Sequence changes in a minibinder against a Bifidobacterium efflux transporter

The starting design was a 63-residue minibinder that laid its second and third helices against a largely helical face of a Bifidobacterium efflux transporter. All structures here were computed, and each change in binding is a model's estimate of the interface rather than a measurement.

Target sequence, possibly a single domain of the transporter: MRKTTMAQVVEFAGQLNVTLQNISEDERTHGLAEAYNRLAQVMDELCIPMREEEVLEPISHEEACETAERLYRQLIEQAKDHTTIRLAQAMNRAWAELTVVEGLDRLARPQSKDE

Starting binder: MSEFSEEILEEVEEILEENRDDAQLVFDILDEKIEEYGDEDIELALALFKISDEFIDEYRRRR

The binder's second helix presented acidic side chains to target Arg38 and Arg93. Its third ran hydrophobic residues along the target, from Ile76 and Ile85 to Trp95, Ala96 and Val100. Each mutant was made from the best design so far, called the parent sequence.

The first mutant was D31P+F49V. Binder Asp31 had formed salt bridges with target Arg38 and Arg93, while Phe49 sat among target Tyr72, Ile76, Ile85, Ala88 and Gln89. The pair scored far below the starting design, and the model could not place it reliably. Proline probably disturbed the second helix, and valine may have left a gap, but their effects could not be separated.

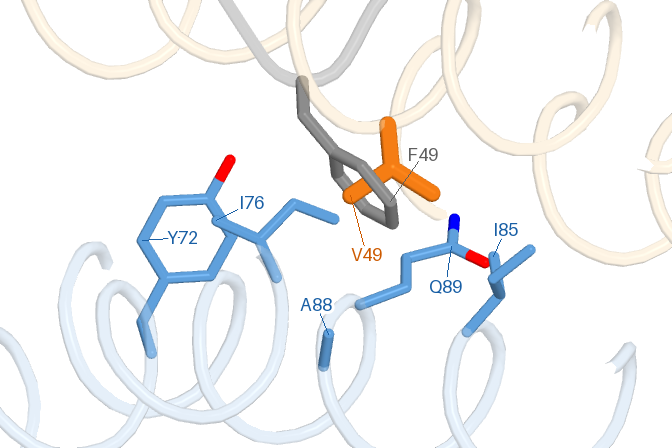
F49V, with the old side chain in gray, the new one in orange, and target Tyr72, Ile76, Ile85, Ala88 and Gln89 in blue. Throughout, dashed lines are the polar contacts of just the one model drawn; the text counts only contacts that most of the models share.

A23R+K50Y changed two peripheral binder residues: Ala23 had grazed target Val100, and Lys50 target Tyr72. It was computed to be strongly unfavorable. Again no dependable pose emerged, so contacts could not explain the result.

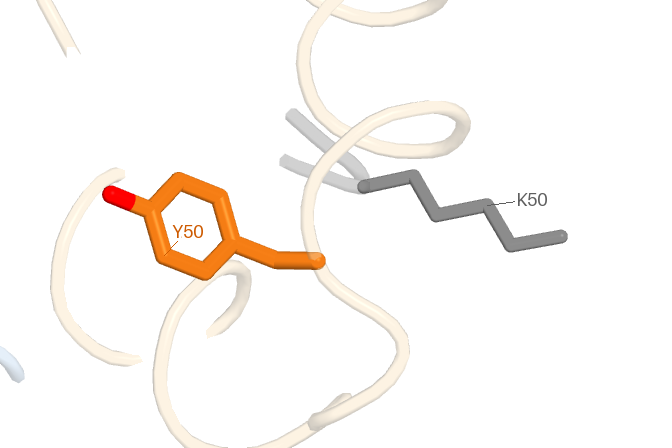
K50Y, with the mutant overlaid on the earlier design's pose and no target residue near enough to draw.

In D28S+S52A, the binder residues replaced were Asp28, which had a salt bridge to target Arg93, and Ser52, which hydrogen bonded to target Asn92. This mutant scored about level with the starting design and was not kept. Both new side chains only brushed their former partners, suggesting that these polar links added little net benefit, as is common where water competes for them.

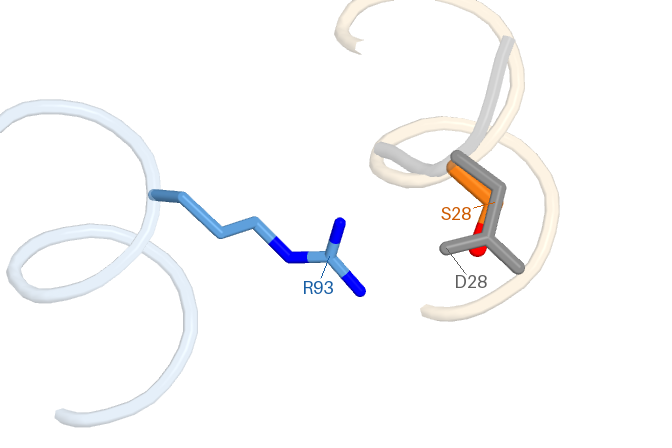
D28S beside target Arg93.

F49L on its own replaced the binder ring that lay between target Tyr72, Ile76, Ile85, Ala88 and Gln89. It scored above the starting design and became the parent sequence. Leu49 rested against target Ile76, Ala88 and Gln89, and binder Ile34 gained a backbone hydrogen bond with target His82. A smaller hydrophobic side chain, well suited to a helix, may have let the binder settle more comfortably.

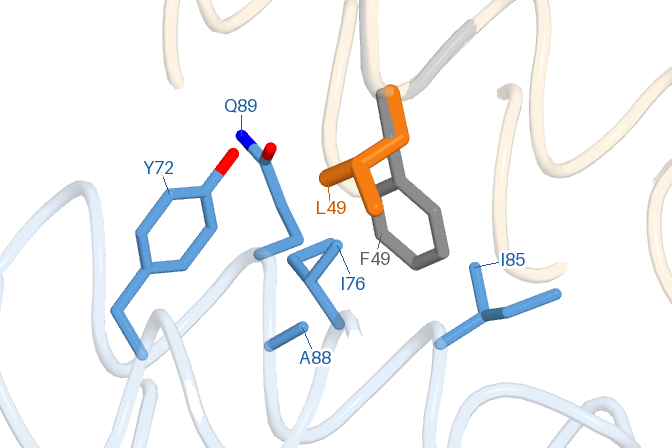
F49L among target Tyr72, Ile76, Ile85, Ala88 and Gln89, with the old binder overlaid on the new pose.

Next came A23P+D28N. In the parent sequence, Ala23 had no consistent target contact, and Asp28 still paired with target Arg93. The combination was computed to be favorable, and both replacements were carried forward. Binder Pro23 now met target Val100, Asn28 hydrogen bonded to target Arg93, and binder Phe27 gained contact with target Ala96 and Val100. Binder Gln24 lost its hydrogen bond to Arg93, as did Ile34 to His82. Proline is often tolerated near the start of a helix, and better packing around Val100 could explain the gain, though neither replacement was tested alone.

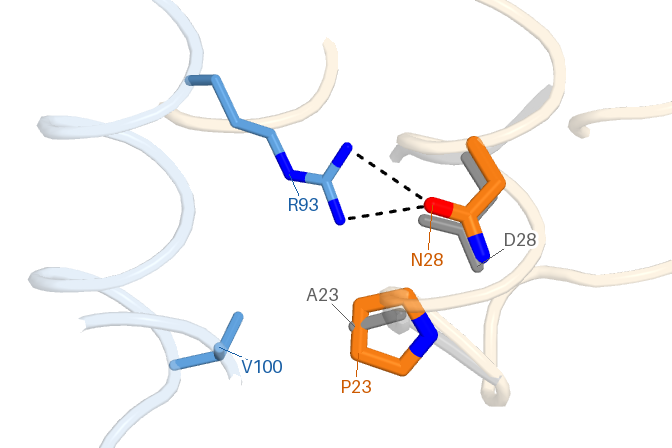
D28N and A23P with target Arg93 and Val100, the old binder overlaid on the new pose.

D31Q+L49M altered the middle of the interface. Binder Asp31 had hydrogen bonded to target Gln89 and formed a salt bridge with Arg93, while Leu49 touched target Ile76, Gln89 and Asn92. The mutant scored below the parent sequence. Gln31 hydrogen bonded to target Asn92 and merely leaned on Arg93, which also lost its bond to binder Asn28. Met49 reached target Tyr72, Ile76, Ala88 and Gln89. A looser hold on Arg93 was a plausible cause, although methionine may have contributed.

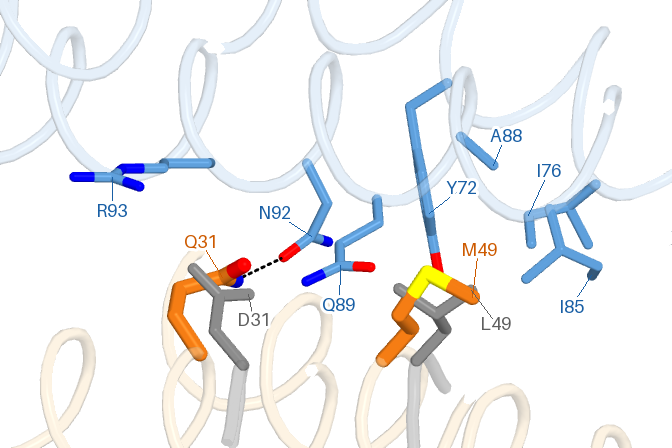
L49M and D31Q with target residues including Tyr72, Ile76, Gln89, Asn92 and Arg93.

L49W put tryptophan where the binder's leucine had met target Ile76, Gln89 and Asn92. This replacement was computed to be unfavorable. Trp49 hydrogen bonded to target Tyr72 and lay against Tyr72, Ile76 and Ile85, but binder Pro23 and Phe27 came away from target Val100. The bulky ring probably shifted the binder, gaining local contacts at the expense of distant ones.

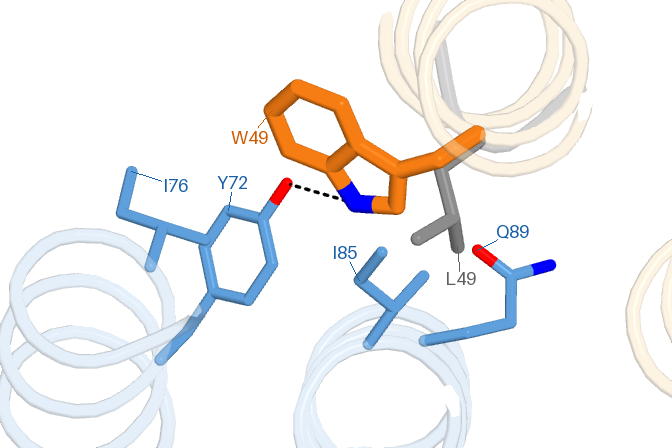
L49W near target Tyr72, Ile76, Ile85 and Gln89, with the old binder overlaid on the new pose.

L49M+I56L changed the same leucine along with binder Ile56, which had rested on target Trp95, Ala96 and Thr99. The result scored far below the parent sequence. Met49 contacted target Ile76, Ile85, Ala88 and Gln89, and Leu56 kept the isoleucine's partners. However, binder Asp53 lost touch with target Trp95, and Asp57 lost its salt bridge to target Arg73. Altered side-chain shape may have displaced the third helix, but the contacts hardly accounted for so large a drop.

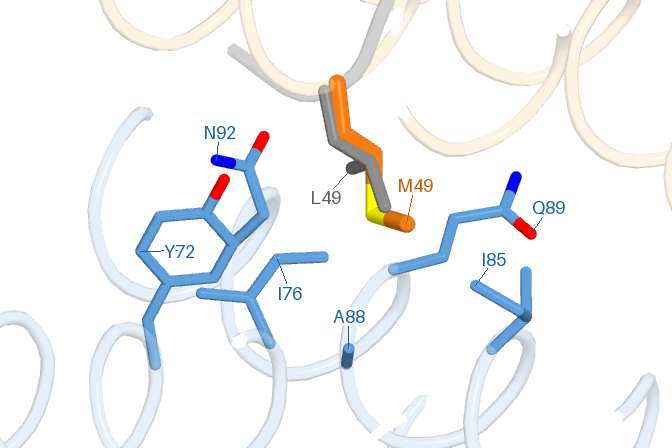
L49M amid target Tyr72, Ile76, Ile85, Ala88, Gln89 and Asn92.

At the end of the binder's second helix, E35D+G38V replaced Glu35, which had only skimmed target Gln89, and Gly38, just within reach of target His82. This mutant scored above the parent sequence and took its place. Asp35 hydrogen bonded to Gln89, while Val38 nestled against target His82, Ile85 and Arg86. Valine likely covered surface that glycine had left open, and the shorter acid may have been better placed for its partner. Either or both could have produced the gain.

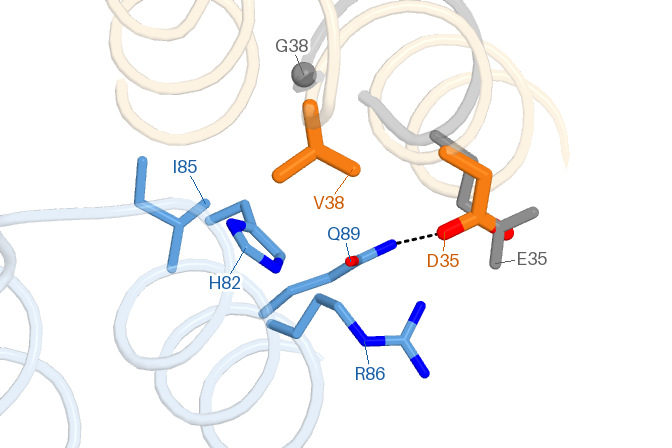
G38V and E35D facing target His82, Ile85, Arg86 and Gln89.

D53E+D57I changed two acids on the binder's third helix. Asp53 had hydrogen bonded to target Tyr72 and touched Trp95, while Asp57 paired with target Arg73 but also lay near the negatively charged Glu69. The pair was computed to be favorable and joined the parent sequence. Glu53 took over the Arg73 salt bridge while lying against Tyr72 and Trp95, and Ile57 also packed against Trp95. Together they apparently preserved a charge pair, removed a repulsion and covered more of the tryptophan.

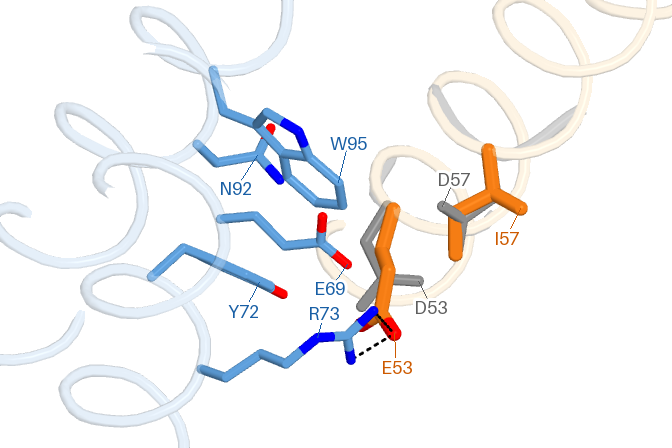
D53E and D57I with target Glu69, Tyr72, Arg73, Asn92 and Trp95.

L49Y+Y59F involved binder Leu49, still against target Ile76, Gln89 and Asn92, and Tyr59, which sat on target Val100. Relative to the parent sequence, it was computed to be highly unfavorable. Phe59 stayed on Val100, and Tyr49 hydrogen bonded to the backbone of target Ile85, but binder Asp31 lost a hydrogen bond to target Gln89. A poor fit for a ring at position 49 would agree with the phenylalanine and tryptophan results, though Y59F could not be ruled out.

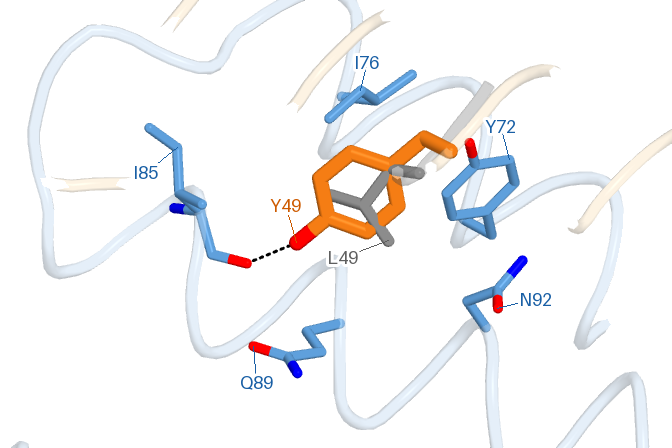
L49Y beside target Tyr72, Ile76, Ile85, Gln89 and Asn92.

L49P+R63Q replaced that central leucine and the binder's terminal Arg63, which had lightly touched target Thr99, Val100 and Glu102. It scored below the parent sequence. Pro49 contacted target Tyr72 and Ile76, Gln63 found no lasting partner, and binder Leu46 slipped off Ile76. A mid-helix proline, lacking the amide hydrogen a helix needs, seemed the likelier cause.

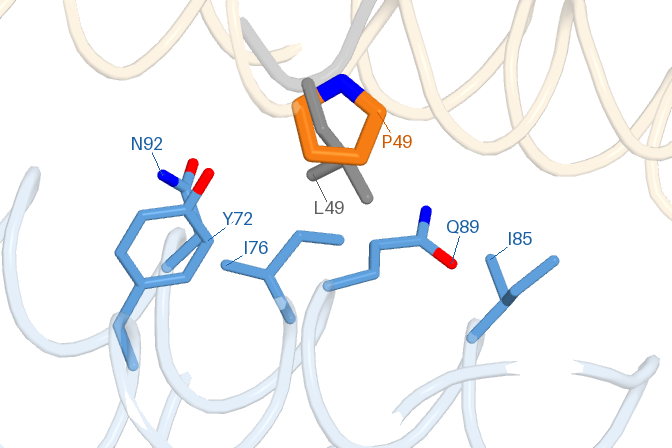
L49P with target Tyr72, Ile76, Ile85, Gln89 and Asn92.

In F27W+D39L, binder Phe27 had lain across target Arg93, Ala96 and Val100, and the loop residue Asp39 had just reached target His82. The change was computed to be roughly neutral, so the parent sequence stayed. Trp27 kept the same partners and Leu39 packed against His82. Position 27 seemed to have room for a larger ring, but the added hydrophobic surface brought no evident benefit.

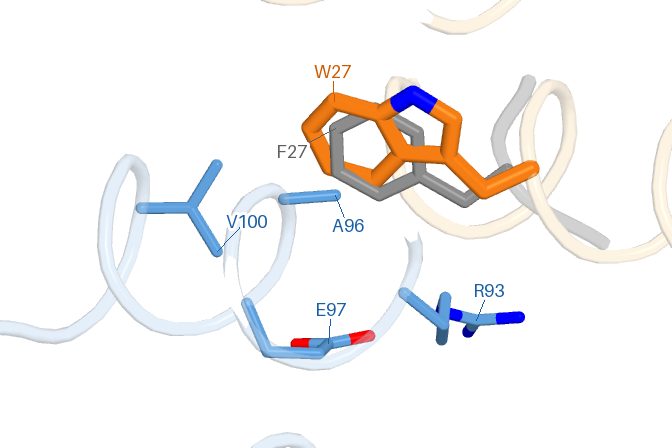
F27W against target Arg93, Ala96, Glu97 and Val100.

I42H replaced a binder isoleucine that had touched target Asp81 and Ile85. The mutant scored about even with the parent sequence and was set aside. His42 retained those contacts and hydrogen bonded to the backbone of target Lys80. Beside this target loop, the new bond may have offset the cost of a more polar side chain.

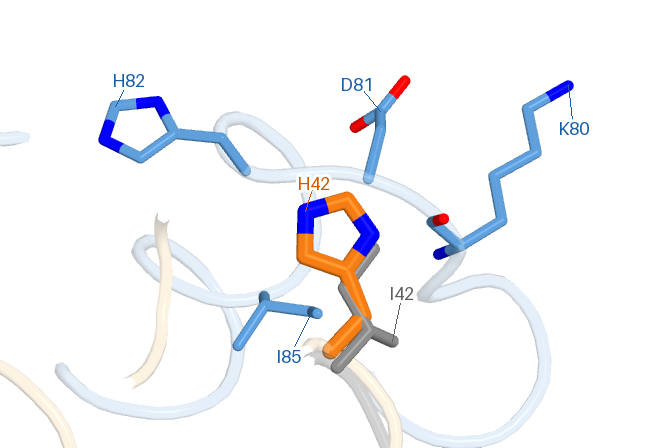
I42H near target Lys80, Asp81, His82 and Ile85.

E53H changed the binder glutamate that paired with target Arg73 and rested on Tyr72 and Trp95. It scored below the parent sequence. His53 kept the aromatic contacts and hydrogen bonded to target Asn92, but the Arg73 salt bridge vanished, as did the one between binder Arg60 and target Glu69. Charge pairing here was probably worth more than the new hydrogen bond.

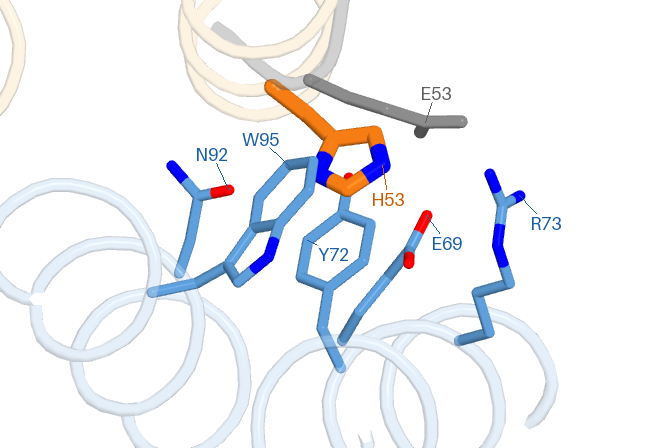
E53H among target Glu69, Tyr72, Arg73, Asn92 and Trp95.

L46Q+I56F replaced binder Leu46, which had sat on target Ile76 and Ile85, and Ile56, on target Trp95, Ala96 and Thr99. This pair scored far below the parent sequence. Gln46 left Ile76 and hydrogen bonded to the backbone of target Ala79. Phe56 kept the same neighbors, while binder Pro23 and Phe27 lost target Val100. A polar group on a hydrophobic patch, a ring propping the binder away, or both could have been responsible.

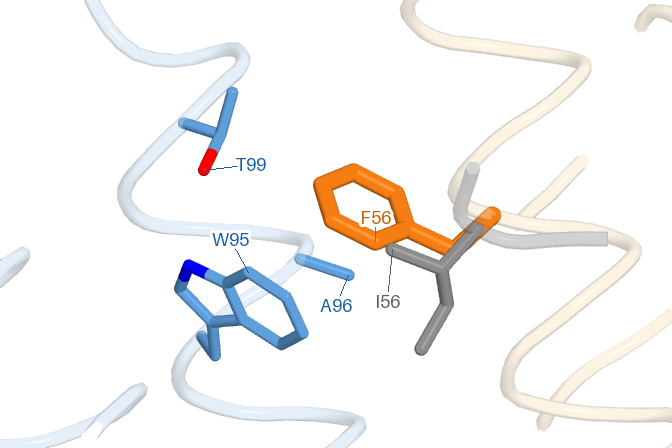
I56F with target Trp95, Ala96 and Thr99, the old binder overlaid on the new pose.

The best design overall carried A23P+D28N+E35D+G38V+F49L+D53E+D57I. It scored far above the starting design, and its interface was predicted with confidence.

Final binder: MSEFSEEILEEVEEILEENRDDPQLVFNILDEKIDEYVDEDIELALALLKISEEFIIEYRRRR

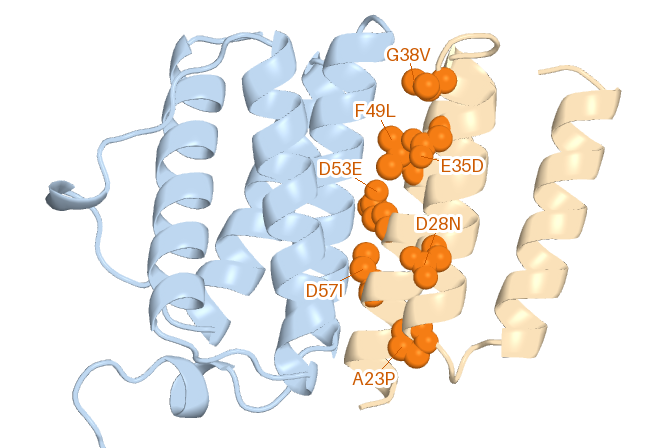
The whole final complex, with the target in pale blue, the binder in pale orange and the side chains that differ from the start as orange spheres.

For this target, the predictions favored a row of aliphatic binder side chains: Val38, Leu46 and Leu49 over the region around target Ile76 and Ile85, and Ile56 and Ile57 against target Trp95. Binder Pro23, Phe27 and Tyr59 covered target Val100. The clearest evidence was at position 49, where leucine beat phenylalanine and tryptophan in single replacements. Among polar residues, the favored design had Glu53 opposite target Arg73, also supported by a single replacement, Arg60 opposite target Glu69, and Asn28, Asp31 and Asp35 around target Gln89 and Arg93.

Binder positions 27, 28, 39, 42 and 52 appeared to tolerate some change. The predictions argued against aromatic rings at 49 and losing the acid at 53. Less directly, through paired replacements, they also disfavored mid-helix proline, methionine at 49, removing the charge at 31, a polar residue at 46 and reshaping Ile56.